Researcher: The target is a peptidase inhibitor family I36 protein from Frankia gtarii, possibly a single domain of it.

Target sequence: PAPGFSTAPTKSGRNDGGGSATHLDGVCNLYSTGDGDLCLWYFQKYWGSHADFYVSDNNLNNNTFSSLGIGQGSQVGNNAESAWNYDQHLTARVYTGVNSTGTWGTISPSSGGDFTSTFINNVESFIWT

Starting antibody Fv, with VH and VL each numbered sequentially: VH: EVKLEESGGGLVQPGGSMKLSCAASGFPLGQYDMDWVRQSPEKGLEWVAEIKMKLLNYATNYAESVKGRFTISRDDSRSVVYLQMNNLKPEDTGIYYCTGMNIPYWGQGTTLTVSS VL: DIVLTQSPASLAVSLGQRATISCRASESVFENRRNYLNWFQQKAGQPPKFLIYAGSKLDSGVPARFSGSGSGTDFSLIIHPVEEDDTAVYFCQQDYDTEITFGGGTKLEIK

In silico complex, binder last:
Amino acid sequence: PAPGFSTAPTKSGRNDGGGSATHLDGVCNLYSTGDGDLCLWYFQKYWGSHADFYVSDNNLNNNTFSSLGIGQGSQVGNNAESAWNYDQHLTARVYTGVNSTGTWGTISPSSGGDFTSTFINNVESFIWT
Amino acid sequence: EVKLEESGGGLVQPGGSMKLSCAASGFPLGQYDMDWVRQSPEKGLEWVAEIKMKLLNYATNYAESVKGRFTISRDDSRSVVYLQMNNLKPEDTGIYYCTGMNIPYWGQGTTLTVSS
Amino acid sequence: DIVLTQSPASLAVSLGQRATISCRASESVFENRRNYLNWFQQKAGQPPKFLIYAGSKLDSGVPARFSGSGSGTDFSLIIHPVEEDDTAVYFCQQDYDTEITFGGGTKLEIK
């Protein structure tokens, strides 16, 4: 990025990352471009440890909650109860199965909340749309 | 290393006021909801107040016993949480802990004594 | 408010034996396949220390001799084998409701 402003890490299409990488700093980022992370929390109401994702993730079972909080170190897949989509433009589509399989739902830009009964403790992948 | 350090307790007469501070370090305070919990021999552990993180517009909730008298606030740039306590009563006496229900860490506490 | 009732109020257990502490909630704290019930240990002169969350899951660094069981309204903290270092007051706590509440505590002594 040029001096004087911040931009998101380069991610071609936001959907071409692997299923095992997460943003390492444990911070739910919103960049000057309006790009932002999807963040998933261990408890409802954005409580407990969270995991942050800049790039689509086809297998959340390979990720752990990394931020300080209850549930830190637990597997993200099937253990997330709330989410916030910090991205200002893209929708996060979450799935109950790995590799974008199973039932899906959406989290609109700059929105989030507690997962419904279909998705709470049951999300295993997501993509940016 | 996570640290939570409470301060500001002391002796105060009924009807008086006191402001507690909680200095947080070792974690990004702004991403966490924070709470005050108090402890007394008579009532045990008692949740007092919470303040939500910026994402949730710093919304606050209070135990019924302190509503209207206590105000929780935060300054994320200074990494501090506050508890302003007015119209204090003898039943407010106790050790006040700063904690978060999503953080497994508690401070050492600061003692408030409300006595004439 | 959800009232948490612990029993017994105190108990004395021989070294190496099993201690069982009960917590009963006035309303269910189970929702979406998870129990919103935690356990804390408090040693004399110290702040509470987190032990167990979600009814049964151990916090990082907590010895395996601690375990939690139960669901809904009835929960137990089990310490087996009991060691000298376990002398403390133990509290259950619910975070299901907006107004968070604690049990009255159970004092464990090693006899």
């Amino acid at each position: 990025p040029a001096p004087g402003f911040s931009t998101a890490p380069t991610k071609s299409g936001r959907n071409d990352g692997g299923g095992s990488a997460t943003h390492l700093d444990g911070v739910c980022n919103l960049y000057s471009t309006g790009d932002g992370d999807l963040c998933l929390w261990y408890f409802q109401k954005y409580w407990g440890s969270h995991a942050d994702f800049y790039v689509s993730d086809n297998n959340l079972n390979n990720n752990t909650f990394s931020s300080l909080g209850i549930g830190q170190g637990s597997q993200v897949g099937n253990n997330a109860e709330s989410a916030w989509n910090y991205d200002q433009h893209l929708t996060a589509r979450v799935y109950t199965g790995v590799n974008s399989t199973g039932t899906w739902g959406t989290i609109s830009p700059s929105s989030g909340g507690d997962f419904t009964s279909t998705f709470i403790n049951n999300v295993e992948s997501f993509i940016w749309t | 290393e996570v640290k939570l350090e409470e301060s500001g307790g002391g002796l105060v007469q009924p009807g008086g006021s006191m402001k507690l501070s909680c200095a947080a370090s070792g974690f990004p305070l702004g991403q966490y909801d924070m709470d005050w919990v108090r402890q007394s021999p008579e009532k045990g552990l008692e949740w007092v107040a919470e303040i939500k993180m910026k994402l949730l517009n710093y919304a606050t909730n209070y135990a019924e016993s302190v509503k209207g008298r206590f105000t929780i606030s935060r300054d994320d740039s200074r990494s501090v949480v506050y508890l302003q306590m007015n119209n204090l009563k003898p039943e407010d006496t106790g050790i006040y802990y700063c904690t978060g229900m999503n953080i497994p860490y508690w401070g050492q506490g600061t003692t408030l004594t409300v006595s004439s | 408010d959800i009232v948490l009732t612990q029993s017994p109020a105190s108990l004395a257990v021989s070294l190496g034996q099993r201690a069982t502490i009960s917590c009963r909630a006035s309303e269910s704290v189970f929702e979406n396949r998870r129990n919103y019930l935690n356990w804390f240990q408090q040693k004399a002169g110290q702040p509470p220390k987190f032990l167990i969350y979600a009814g049964s899951k151990l916090d990082s660094g907590v010895p395996a001799r601690f375990s939690g069981s139960g669901s809904g309204t009835d929960f137990s903290l089990i310490i087996h084998p009991v060691e000298e270092d376990d002398t403390a007051v133990y509290f259950c706590q619910q975070d299901y409701d907006t107004e968070i509440t604690f049990g009255g505590g159970t004092k464990l002594e090693i006899k």

Modeller: Every structure and binding effect discussed here is a computational prediction, not a measurement.

Researcher: What does VH p.Leu56Pro do in CDR-H2?

Modeller: Predicted affinity falls. Leucine rests against the target's Tyr46, while proline makes no consistent contact. Its ring folds back onto the backbone, probably sacrificing reach and constraining the loop. The starting design stays.

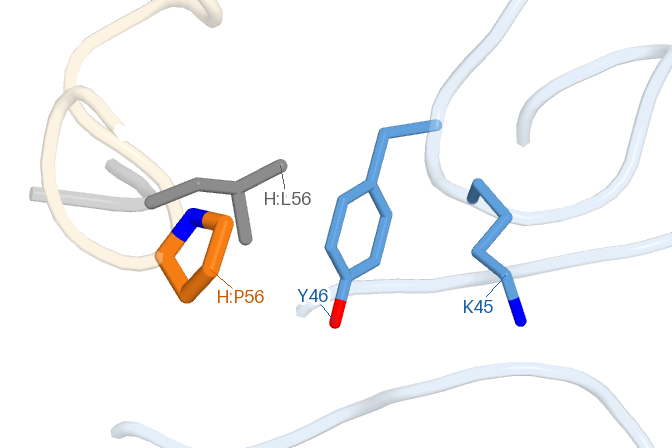
VH p.Leu56Pro is shown near target Lys45 and Tyr46, with the old side chain gray, the new one orange and target residues blue. The close-ups each come from a single predicted structure, whose polar contacts are dashed; the text counts only contacts that most of the models share.

Researcher: And VH p.Tyr32Phe, in CDR-H1?

Modeller: The modelled interaction gets weaker, so the edit is dropped. Both rings lie against target Leu68, but only tyrosine hydrogen-bonds to that residue's backbone. Since the side chains differ by just a hydroxyl, that group appears to matter.

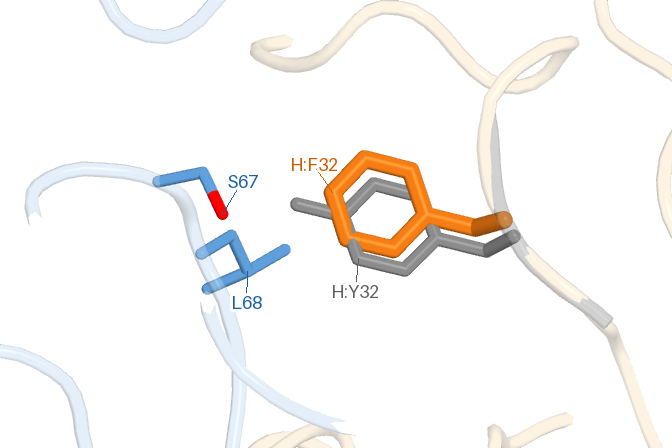
VH p.Tyr32Phe is shown with target Ser67 and Leu68.

Researcher: How does VL p.Arg34Asn fare in CDR-L1?

Modeller: It ranks about the same and is not kept. Arginine forms a salt bridge with target Glu81, hydrogen-bonds to Asn121 and the Tyr42 backbone, and packs against Tyr42 and Phe43. The shorter, neutral asparagine retains only Phe43. New contacts may compensate: VL Asn32 bonds to target Glu81, VL Arg33 bonds to target Asn79, and VH Leu55 meets target Trp41.

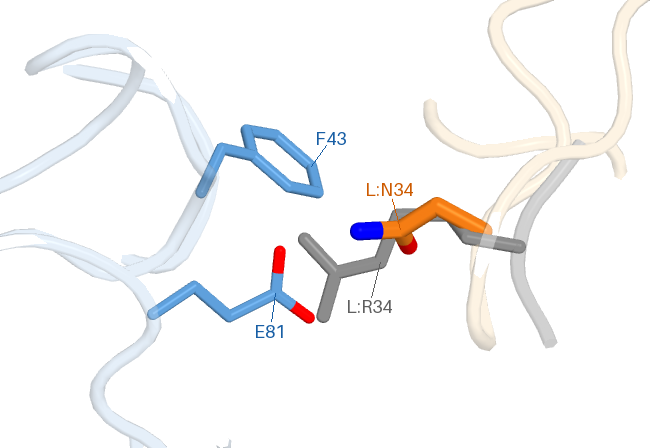
VL p.Arg34Asn is shown with target Phe43 and Glu81, the old binder superimposed on the new pose.

Researcher: What about VL p.Asn32Ile, in the same loop?

Modeller: Predicted affinity is essentially unchanged. Asparagine sits against target Ile120, whereas isoleucine only grazes target Gln44, and VH Asn102 loses its backbone hydrogen bond to target Ile70. The added hydrophobic group seems to find little to cover. We keep the starting design.

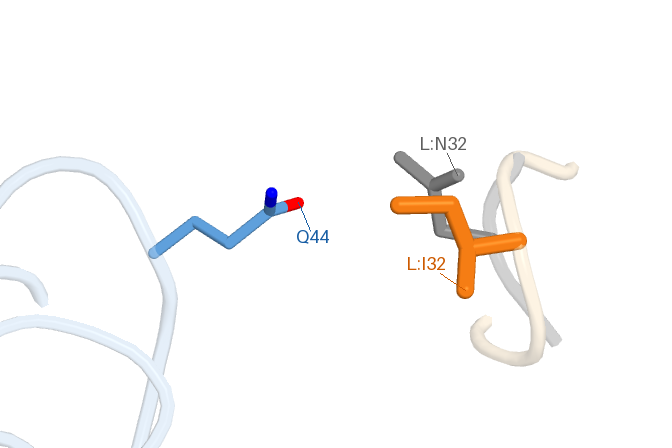
VL p.Asn32Ile is shown with target Gln44, the old binder superimposed on the new pose.

Researcher: What happens with VH p.Asn102Glu, in CDR-H3?

Modeller: The modelled interface improves, making this the best design so far. Like asparagine, glutamate packs against target Trp47 and bonds backbone to backbone with Ile70. The contact with target Gly48 becomes a hydrogen bond to its backbone, perhaps thanks to the longer reach. VH Ile103 and Pro104 also engage target Ile70, and VH Asp33 settles against target Trp47.

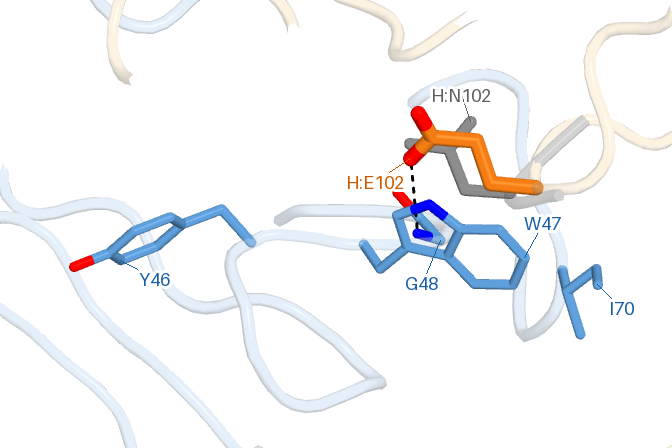
VH p.Asn102Glu is shown with target Tyr46, Trp47, Gly48 and Ile70.

Researcher: On that background, what does VL p.Asp95Tyr do in CDR-L3?

Modeller: The ranking hardly moves, so aspartate stays. Tyrosine preserves the contact with target Trp47 and adds Phe43, but VL Arg33 loses a hydrogen bond to the backbone of target Asn121. Gain and loss may cancel.

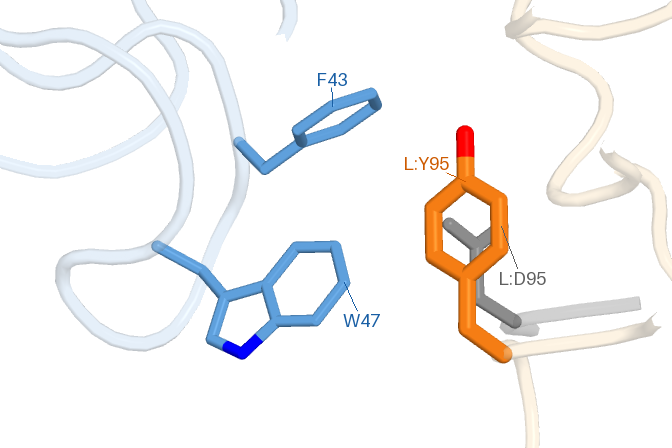
VL p.Asp95Tyr is shown with target Phe43 and Trp47.

Researcher: And VH p.Tyr32Asp?

Modeller: Predicted affinity is far lower, and the edit is discarded. Tyrosine covers target Leu68 and bonds to its backbone; with aspartate, no reliable pose emerges, so its contacts cannot be read. A short, charged side chain is plausibly a poor partner for that leucine.

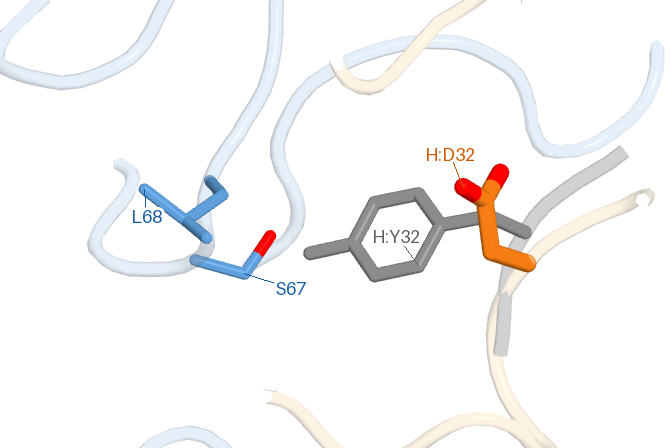
VH p.Tyr32Asp is shown with target Ser67 and Leu68.

Researcher: How about VH p.Glu102Tyr?

Modeller: Predicted affinity rises, and this becomes the best design so far. The Gly48 hydrogen bond goes, but tyrosine packs against target Phe43 and Ile70 as well as Trp47, keeping the backbone bond to Ile70. A broad aromatic ring likely suits this hydrophobic cluster better than a carboxylate. The neighbouring contacts gained with glutamate recede, while VH Gln31 picks up target Val27 and the backbone of Cys28.

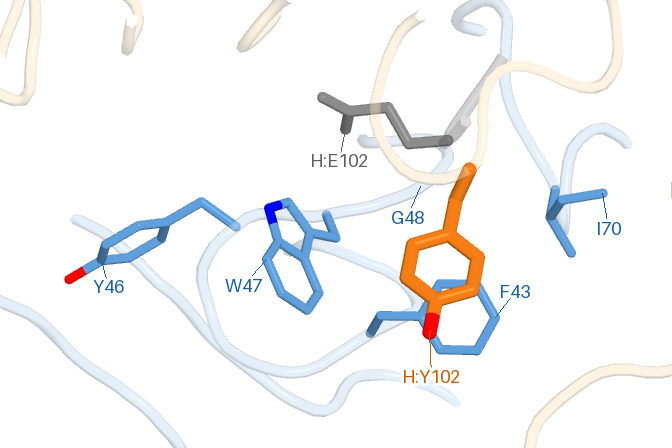
VH p.Glu102Tyr is shown with target Phe43, Tyr46, Trp47, Gly48 and Ile70.

Researcher: What comes of VH p.Leu56Gln/VL p.Arg33Gly, in CDR-H2 and CDR-L1?

Modeller: The modelled interaction gets stronger, and both edits carry forward. Glutamine, like leucine and unlike proline, reaches target Tyr46. The VL arginine only brushes target Ser117, and glycine has no lasting contact. Elsewhere, VH Asp33, Met53 and Leu55 gain packing against target Trp47, Trp41 and Tyr46 respectively, while VL Asp95 leaves Trp47. Closer fitting around these aromatics may explain the result, but neither edit can be credited alone.

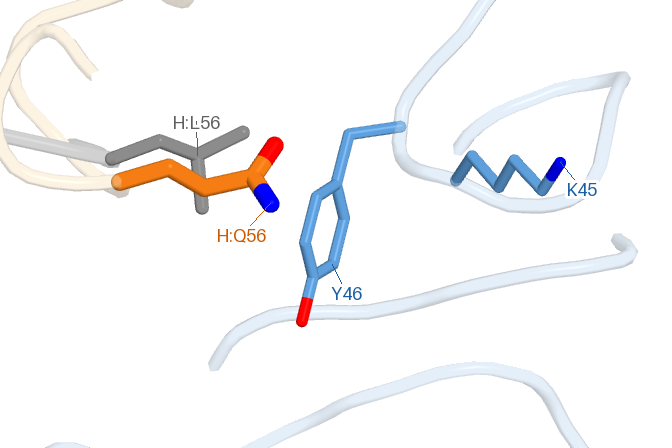
VH p.Leu56Gln is shown with target Lys45 and Tyr46.

Researcher: What does VL p.Tyr36Glu change in CDR-L1?

Modeller: Predicted affinity holds about level, and the edit is not adopted. Tyrosine hydrogen-bonds to target Gln44 in the best design so far, whereas glutamate finds no stable partner. That bond apparently contributes little.

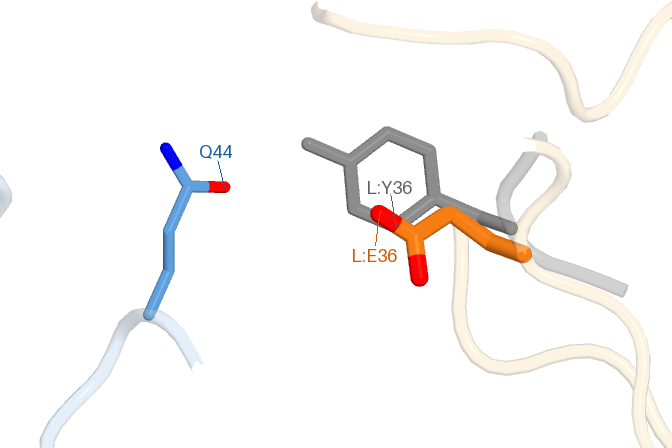
VL p.Tyr36Glu is shown with target Gln44.

Researcher: And VH p.Tyr102Gly?

Modeller: This variant ranks far worse, so tyrosine stays. The backbone bond to target Ile70 survives, but packing against Phe43, Trp47 and Ile70 vanishes. VH Gln31, Tyr32 and Met53 also lose contacts, and new ones from CDR-L1 do not make up the difference. The backbone bond seems insufficient without a side chain to fill this space.

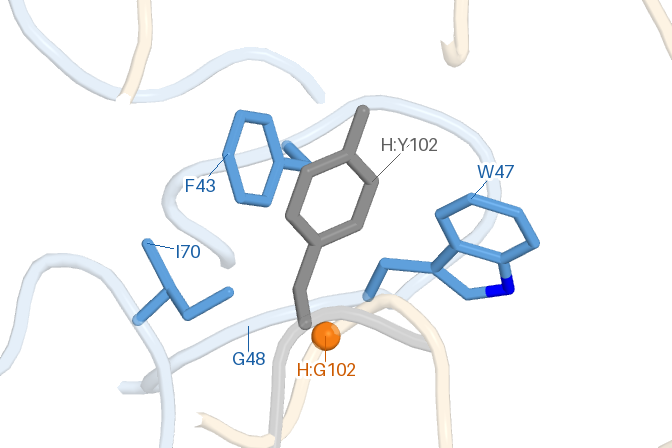
VH p.Tyr102Gly is shown with target Phe43, Trp47, Gly48 and Ile70.

Researcher: How does VH p.Gln31Glu do in CDR-H1?

Modeller: The modelled interaction is about as strong as before, and glutamine is retained. Both residues touch target Val27 and hydrogen-bond to the Cys28 backbone. Their similar shape and shared ability to accept a hydrogen bond probably make them interchangeable here.

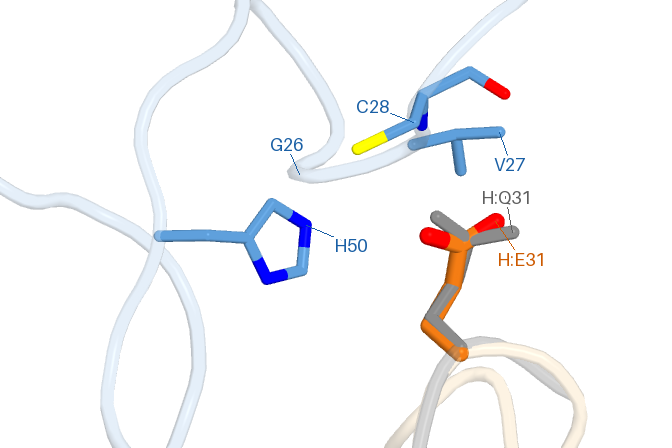
VH p.Gln31Glu is shown with target Gly26, Val27, Cys28 and His50.

Researcher: What about VH p.Tyr32His/VL p.Leu37Met, in CDR-H1 and CDR-L1?

Modeller: The modelled interface deteriorates, and neither edit is kept. Histidine still lies against target Leu68 but lacks tyrosine's hydrogen bonds to its backbone and to Ser67. This outcome comes despite VH Gln31 reaching target His50 and VL Asp95 regaining target Trp47. Neither residue at VL 37 consistently touches the target. The phenylalanine result points toward histidine as the cause, though this pair does not isolate it.

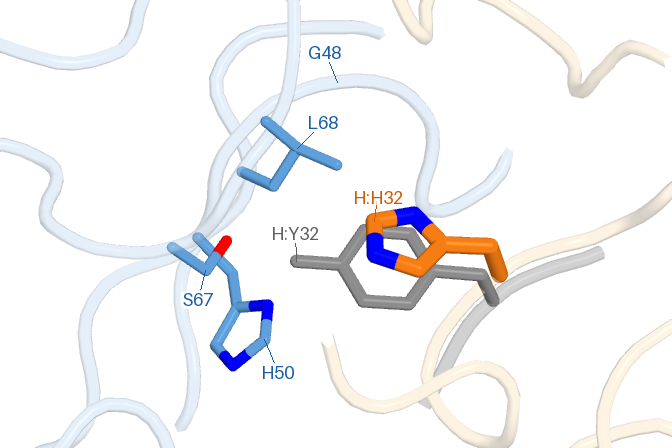
VH p.Tyr32His is shown with target Gly48, His50, Ser67 and Leu68.

Researcher: And VH p.Tyr32Gly?

Modeller: Predicted affinity falls sharply, so the edit is set aside. The contacts with target Ser67 and Leu68 disappear and the pose shifts, leaving glycine skimming target Lys45, Tyr46 and Trp47. VH Asp33 and Met101 lose their packing on Trp47, and VH Gln31 its bond to target Cys28. Tyrosine seems to help hold the whole Fv in position.

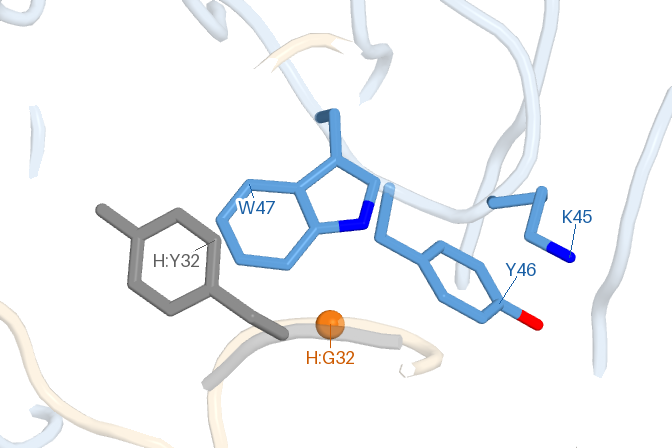
VH p.Tyr32Gly is shown with target Lys45, Tyr46 and Trp47, the old binder superimposed on the new pose.

Researcher: Which design is best overall?

Modeller: The one carrying VH p.Leu56Gln/VH p.Asn102Tyr/VL p.Arg33Gly. It ranks far better than the start, and its interface is predicted with confidence.

Final sequence: VH: EVKLEESGGGLVQPGGSMKLSCAASGFPLGQYDMDWVRQSPEKGLEWVAEIKMKLQNYATNYAESVKGRFTISRDDSRSVVYLQMNNLKPEDTGIYYCTGMYIPYWGQGTTLTVSS VL: DIVLTQSPASLAVSLGQRATISCRASESVFENGRNYLNWFQQKAGQPPKFLIYAGSKLDSGVPARFSGSGSGTDFSLIIHPVEEDDTAVYFCQQDYDTEITFGGGTKLEIK

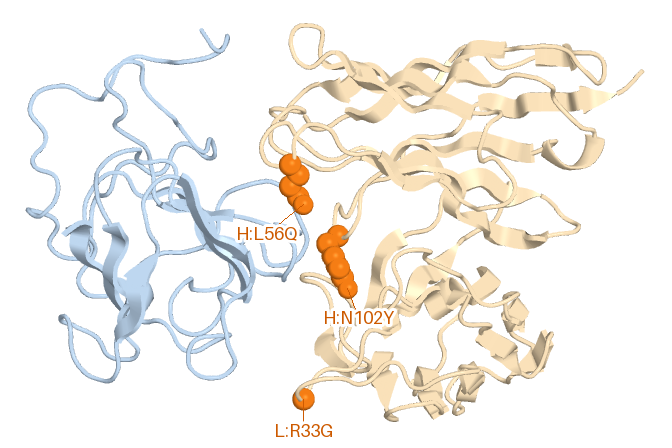
The final complex has the target in pale blue, the binder in pale orange and side chains differing from the start as orange spheres.

Researcher: So what does this target want from a binder?

Modeller: The predictions favor tyrosine at both VH 32 and VH 102. At 32, the ring covers target Leu68 and the hydroxyl offers hydrogen bonding to its backbone and Ser67. At 102, a large aromatic side chain fits among target Phe43, Trp47 and Ile70, with the backbone bonded to Ile70.

They also favor CDR-H2 packing against target Trp41, Tyr46, Trp84 and Tyr86, with a side chain at VH 56 that reaches Tyr46. VH 31 and VL 32, 34, 36 and 95 tolerate the substitutions tried, even the loss of a salt bridge. The things to avoid are proline at VH 56, glycine at VH 102, and replacing VH Tyr32, especially with a small or acidic residue.